Scientist: The target is an SRPBCC domain-containing protein from Actinomycetes.

Its sequence is: MNDFSTSTTIDGSPAEVFAAILDTRGWWNTTIAGATTRVGDEFGFEVSGLHRTRIRVTEVSPNQRIEWLVVENEFGFTADQSEWVGDRIVFELQPTGDRTTVTLTQHGLNAEQECYDVCSNAWDFFVRDSLRQLAEHGQGMPESDTGQAAPATRARVAAEALDQQTAPDSA

The starting minibinder is: RRRRRRRRRRIFRELRKELKRIYEKYGPPGAVRFLEELERRAEENGGDNKPVRALYYYLRFYLRRYR

This is the structural model for those sequences.
Amino acid sequence: MNDFSTSTTIDGSPAEVFAAILDTRGWWNTTIAGATTRVGDEFGFEVSGLHRTRIRVTEVSPNQRIEWLVVENEFGFTADQSEWVGDRIVFELQPTGDRTTVTLTQHGLNAEQECYDVCSNAWDFFVRDSLRQLAEHGQGMPESDTGQAAPATRARVAAEALDQQTAPDSA
Amino acid sequence: RRRRRRRRRRIFRELRKELKRIYEKYGPPGAVRFLEELERRAEENGGDNKPVRALYYYLRFYLRRYR
Repeated sequence: MNDFSTSTTIDGSPAEVFAAILDTRGWWNTTIAGATTRVGDEFGFEVSGLHRTRIRVTEVSPNQRIEWLVVENEFGFTADQSEWVGDRIVFELQPTGDRTTVTLTQHGLNAEQECYDVCSNAWDFFVRDSLRQLAEHGQGMPESDTGQAAPATRARVAAEALDQQTAPDSA
Repeated sequence: RRRRRRRRRRIFRELRKELKRIYEKYGPPGAVRFLEELERRAEENGGDNKPVRALYYYLRFYLRRYR
């Protein structure tokens, strides 16, 4: 079973993409607490009811590679609470003409895992859309929700539905 | 344990296909009603709502991608 991997080619130098990855609040989750830039740093976040994680930075090779170790994890949507724990999340940067190709690989995340469909979809969004937009345009699309995941997700879907309907008239 | 994990993944994938079909046909209002009905049924069947939570989390990023 192959470890999950996703990649995108970003209009920017390896140094620009590298800096964007380290700015985890800019593309992954705005509420990330802790330092994210040096080996030994630990950071994490919680989306209440859905995902709590704590990560240690284990490799920082400037403009080339970043590796994270997942030291704690909890999913509110899986029965198996061992998932992600001990996984290595690796970013690799390769110059590609005037651009940079970034590849994220999570060693331990594979199609046998209960979380796979959710996590692979989320990583695709965060790497291919959010990180790329941060690196190219200075503004990513991190999760902005702080501990209101299940109610906030339902409210967000409902709000989108109401936006497609005519607003009630004042009478 | 492994058998239950496979069953949960199969159920999730089947529900995801239905959710996508409902969303494409009826838009967000249909998706909301579908998820609410699934949550209600999961609670009635002993409270195993993890597949429904997985659908909510999955939908969260699907809707943001091209909204």

Colleague: All structures and binding outcomes here are computational estimates, and none has been measured.

Scientist: What do E36H and K50Q do to the binder? E36 has no stable contact, while K50 rests against target F77, T78 and A79.

Colleague: The pair is computed to be strongly unfavorable. The mutant has no reliable docked position, so contacts cannot tell us which substitution matters.

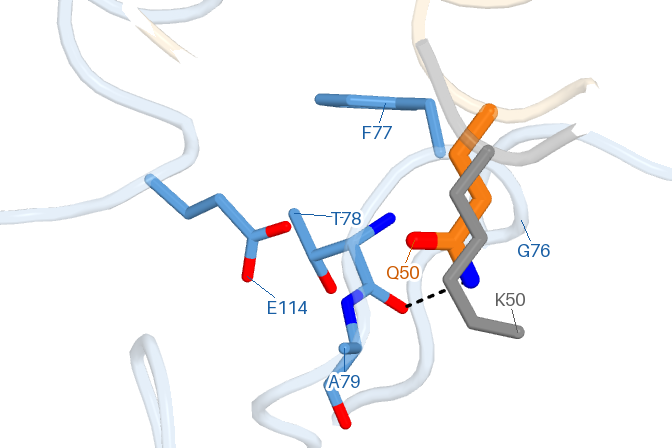
Binder K50Q near target F77, T78 and A79, with the old side chain gray, the new one orange and target residues blue. Here and below, any dashes link polar atoms that lie close in one sampled model; the description keeps to bonds found in a majority of the models.

Scientist: What about P29Q with A54E? P29 has no lasting contact, and A54 sits against target F77.

Colleague: That is predicted to be harmful, and the docking becomes uncertain. A larger, charged side chain may fit poorly beside that ring, though P29Q could contribute.

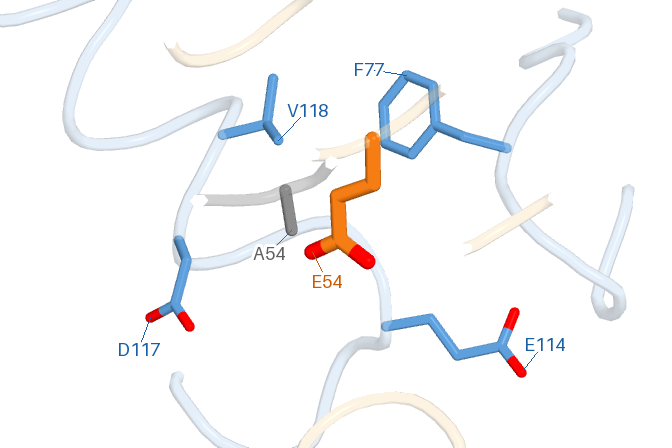
Binder A54E near target F77 and V118.

Scientist: And Y57M with Y58Q? Y57 touches target L50, H51, F77 and V118; Y58 touches target V118 and hydrogen-bonds to N121 through the backbone.

Colleague: This mutant is computed to be unfavorable, with no dependable pose. Removing both rings from this baseline may cost too much packing.

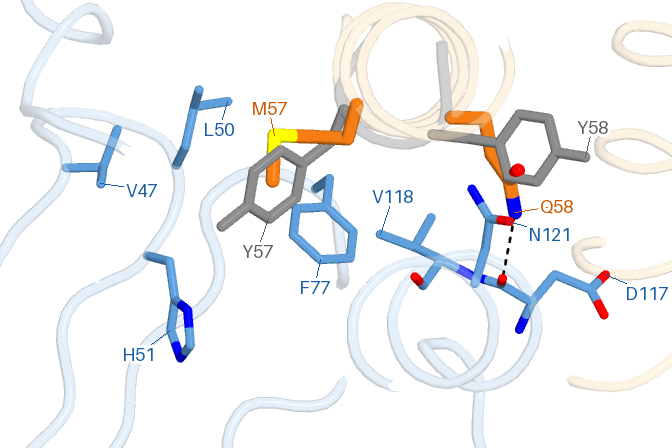
Binder Y57M and Y58Q near target L50, F77, V118 and N121.

Scientist: Take R53E, L59H and L63I. R53 hydrogen-bonds to the target's G76 backbone and lies against F77. L59 has no regular contact, and L63 grazes target V157 and E160.

Colleague: Together they are predicted to be very harmful. No convincing complex emerges, leaving the cause open.

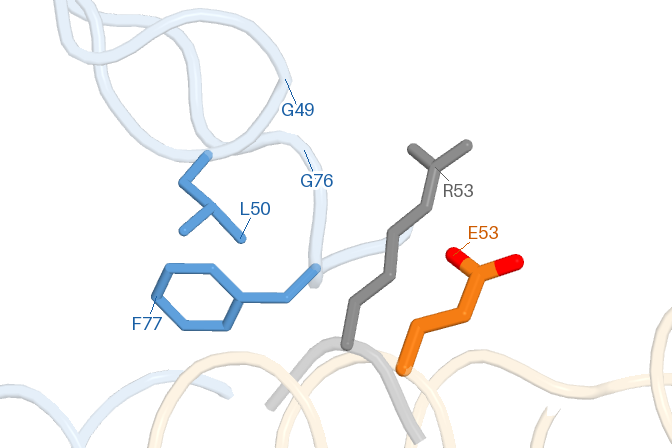
Binder R53E near target G76 and F77, with the mutant overlaid on the earlier pose.

Scientist: How about R9A, R13Y and R16T? R9 bonds to the target's A111 backbone and touches E112 and E114. R13 forms a salt bridge with target D117, which R16 brushes.

Colleague: The result is computed to be unfavorable, and the placement is unreliable. Stripping positive charge from the first helix probably suits this acidic patch poorly.

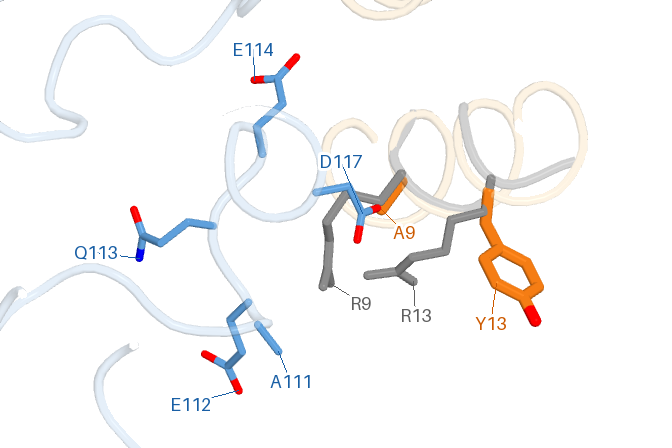
Binder R9A and R13Y near target A111, E114 and D117, with the mutant overlaid on the earlier pose.

Scientist: What happens with F61I and R64L? F61 contacts target A122, F125, F126 and E143. R64 touches target F125 and E143 and bonds to the M141 and P142 backbone.

Colleague: These are predicted to be helpful, and the mutant becomes the baseline. I61 meets target A122 and F126, while L64 covers F125, F126 and E143. Together, the branched hydrophobic side chains may fit the aromatic patch well enough to outweigh the lost hydrogen bonds.

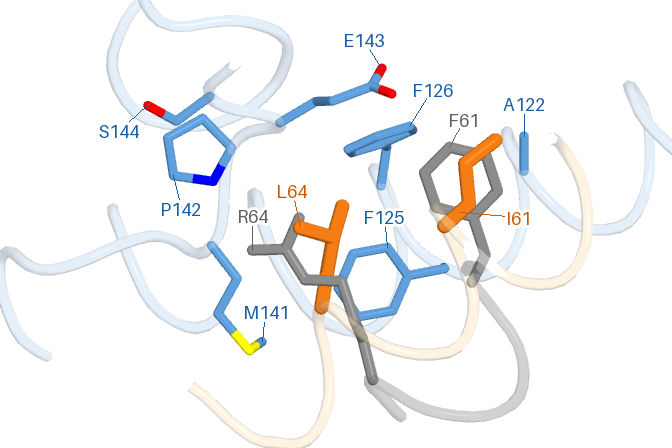
Binder F61I and R64L near target A122, F125, F126 and E143.

Scientist: Now R53N with Y57M? R53 still engages target G76 and F77, and Y57 lies against target L50, H51, F77 and V118.

Colleague: This pair is computed to be favorable and carries forward. N53 keeps both contacts, including the backbone bond, and adds target L50. M57 nestles against target L50 and F77. A compact amide and flexible methionine may fit well together. Y57M also appears in an earlier losing mutant, so its context seems to matter.

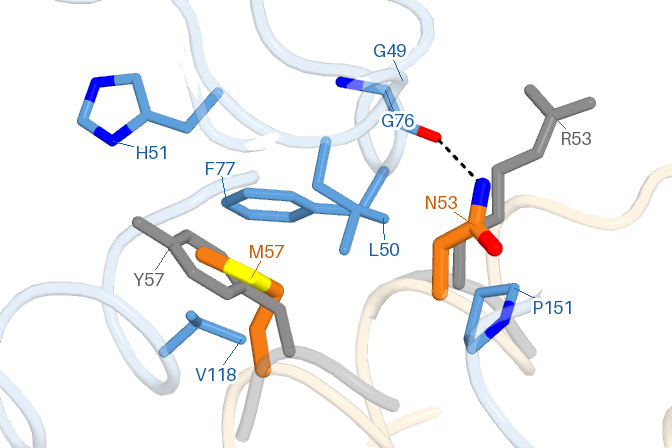
Binder R53N and Y57M near target L50, G76 and F77.

Scientist: What of E36D and K50L? E36 now touches target A152 and pairs with R156; K50 lies along target F77 to A79.

Colleague: They are predicted to be harmful, so the baseline stays. The binder's leucine keeps the loop contacts, but D36 loses its partners, the pose moves, and binder R5 leaves target D80. Aspartate may be too short to reach.

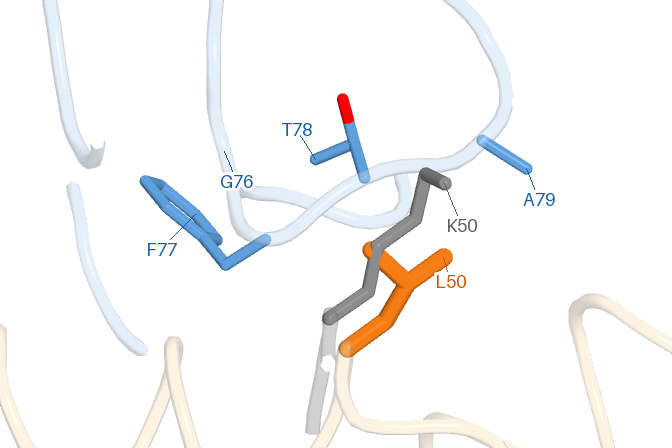
Binder K50L near target F77, T78 and A79.

Scientist: Consider L19M, Y58Q and L59F. L19 has no consistent contact, Y58 leans on target N121, and L59 skims target A155.

Colleague: The combination is computed to be favorable and becomes the baseline. Q58 hydrogen-bonds to target N121, F59 presses against A155, and M19 stays off the interface. Binder R16 and Y56 also gain hydrogen bonds, to the target's D117 backbone and D145. Amide pairing and fuller packing plausibly contribute, but no substitution is tested alone.

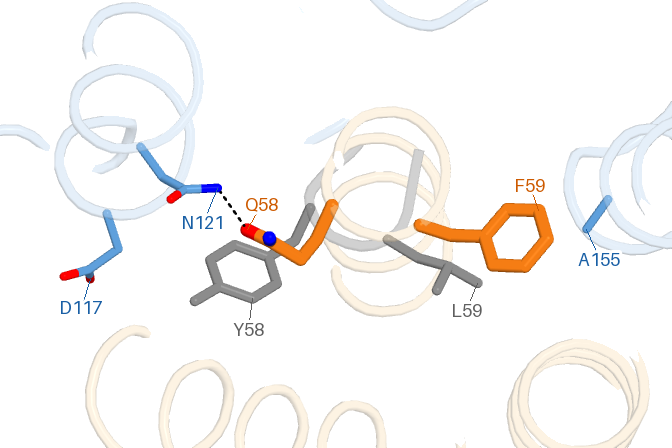
Binder Y58Q and L59F near target N121 and A155.

Scientist: And R60N with R67T? R60 has a salt bridge to target E143, while R67 has no settled partner.

Colleague: That is predicted to be harmless but no real gain, so the baseline stands. N60 only brushes the target, while T67 and binder P28 reach target L162. The new packing may offset the lost bridge.

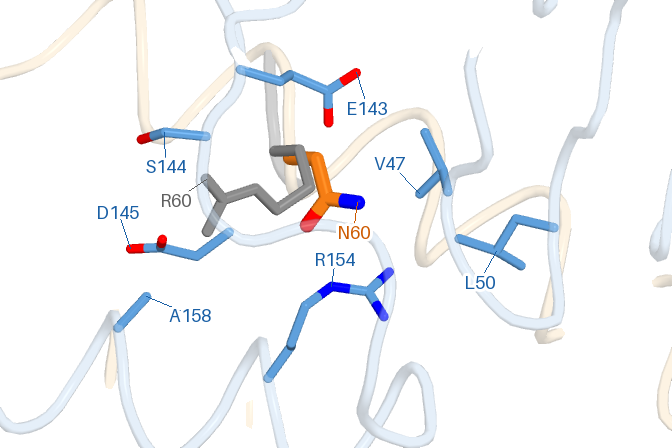
Binder R60N near target L50, E143 and R154.

Scientist: What about E43I and K50Y? E43 makes no stable contact, and K50 rests on target F77, T78 and A79.

Colleague: This mutant is computed to be highly unfavorable. Y50 keeps those contacts and adds target G76, I43 stays unengaged, and binder R16 loses its backbone bond. Those changes hardly explain so large a drop.

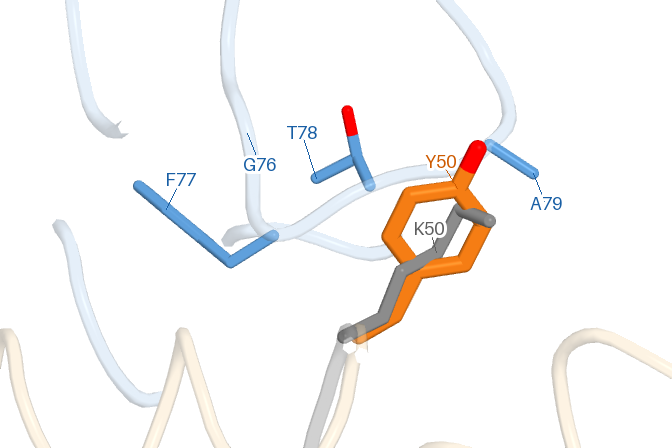
Binder K50Y near target G76, F77, T78 and A79.

Scientist: Suppose K50Y comes with A54G instead. K50 has the same loop contacts, and A54 touches target F77.

Colleague: This pairing is predicted to be roughly neutral and is not kept. Y50 touches target F77 and T78 and bonds to the E114 backbone, while G54 makes only faint contact. Glycine may make room for the ring, or E43I may account for the previous loss.

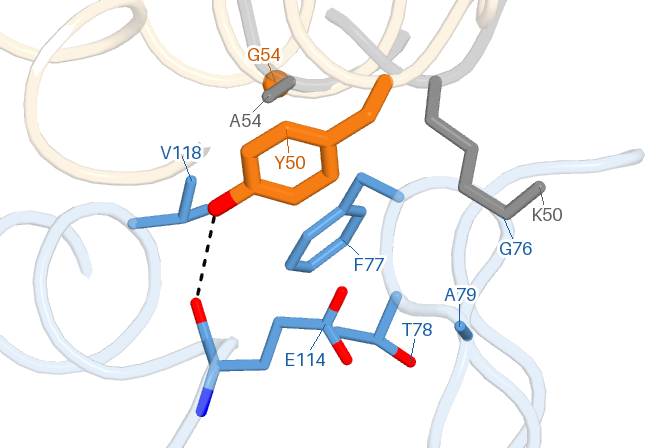
Binder K50Y and A54G near target F77, T78 and E114.

Scientist: How do R16E and L35V fare? R16 bonds to the target's D117 backbone, and L35 grazes target A152 and A155.

Colleague: They are predicted to be severely harmful. V35 packs against both alanines, but E16 disengages and binder F12 loses target V118. Glutamate cannot donate arginine's hydrogen bond and may be repelled by D117.

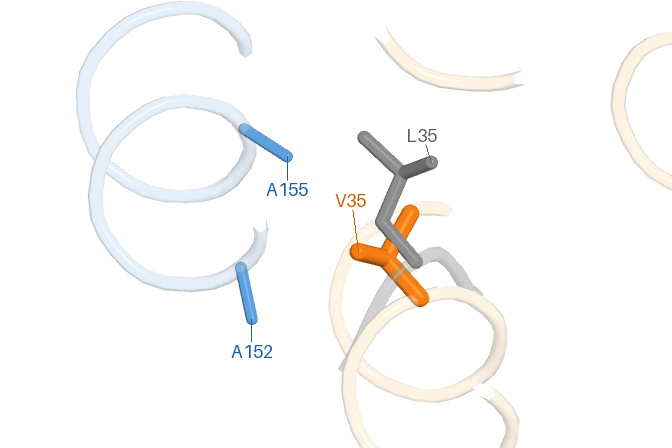
Binder L35V near target A152 and A155.

Scientist: And R2E with L35N? R2 forms a salt bridge with target E112, and L35 lightly touches those same alanines.

Colleague: The computed effect is strongly unfavorable. E2 loses contact, N35 skims target A155 and A159, and the binder shifts, with its R5 and R9 losing backbone bonds. Charge reversal probably loosens the first helix, though polar N35 could also disturb the binder's own packing.

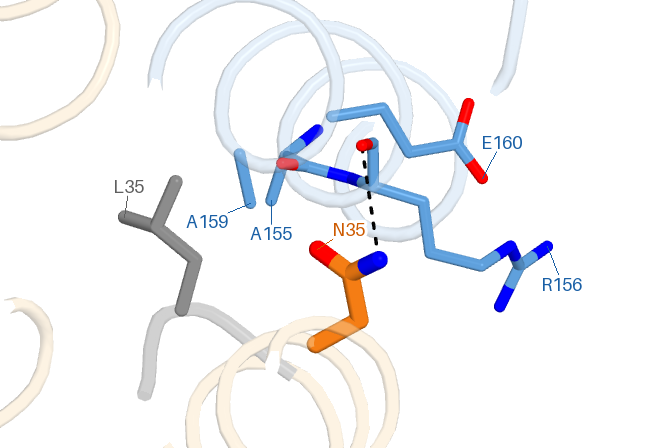
Binder L35N near target A155 and A159, with the old binder overlaid on the new pose.

Scientist: What about R9K and V32E? R9 bonds to the target's A111 backbone, touches E114 and pairs with D117. V32 sits against target A155 and R156.

Colleague: Both together are predicted to be very harmful. K9 keeps only the backbone bond, and E32 bridges to target R154. The pose changes, pulling binder F12 off target D117 and V118. Lysine may not match arginine's spread of contacts, or the new bridge may draw the binder out of place.

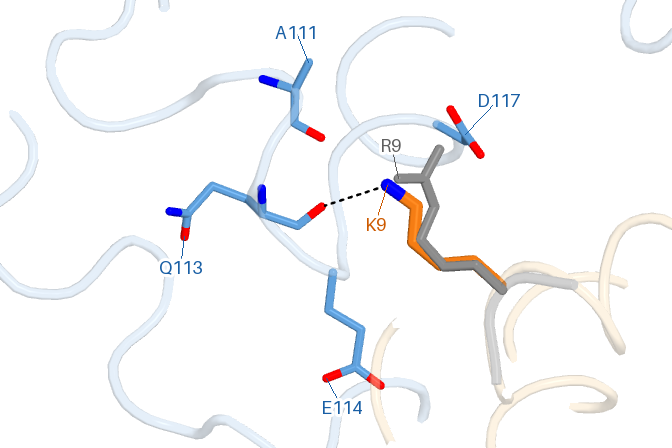
Binder R9K near target A111, E114 and D117, with the old binder overlaid on the new pose.

Scientist: And N53Y with R65F? N53 touches target L50 and F77 and bonds to the G76 backbone. R65 lies on target F125 and pairs with D129.

Colleague: This is computed to be markedly unfavorable, with no trustworthy pose. Tyrosine may crowd the loop, and phenylalanine cannot form the salt bridge.

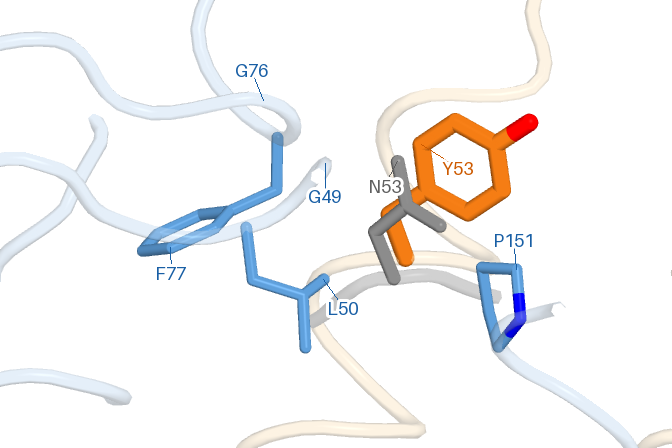
Binder N53Y near target L50, G76 and F77.

Scientist: Which design comes out best?

Colleague: The one carrying L19M, R53N, Y57M, Y58Q, L59F, F61I and R64L. It is predicted to bind far better than the start, with a confidently modelled interface.

Its sequence is: RRRRRRRRRRIFRELRKEMKRIYEKYGPPGAVRFLEELERRAEENGGDNKPVNALYMQFRIYLLRYR

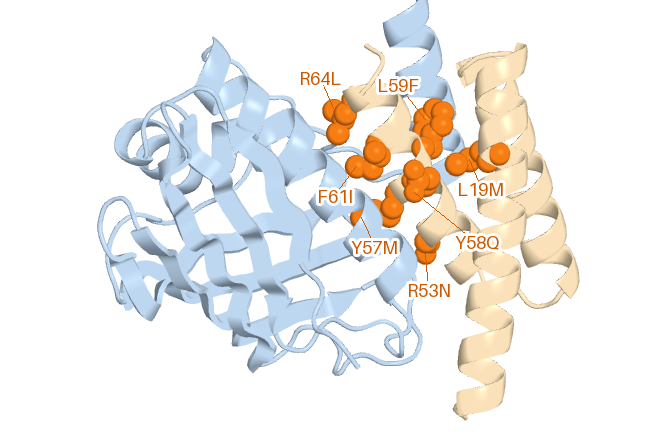
The final complex, with the target pale blue, the binder pale orange and side chains that differ from the start as orange spheres.

Scientist: So what does this target want from a binder?

Colleague: The predictions favor arginines at binder positions 2, 5, 8, 9, 13 and 16, facing target D80, E112, E114 and D117, with F12 against target V118. On the third helix, they favor hydrophobic M57 against target L50 and F77, I61 and L64 against target F125 and F126, and F59 against target A155. Amides at binder 53 and 58 supply hydrogen bonds to target G76 and N121. Binder K50 and a small residue at 54 line the target's F77 loop, while binder E36 and R65 pair with target R156 and D129. The binder's R60 bridge looks more dispensable.

They disfavor removing or reversing positive charge along the first helix, placing glutamate at binder 32, 53 or 54, and putting aromatic rings at both 53 and 65. Every mutant combines substitutions, so these preferences remain inferences.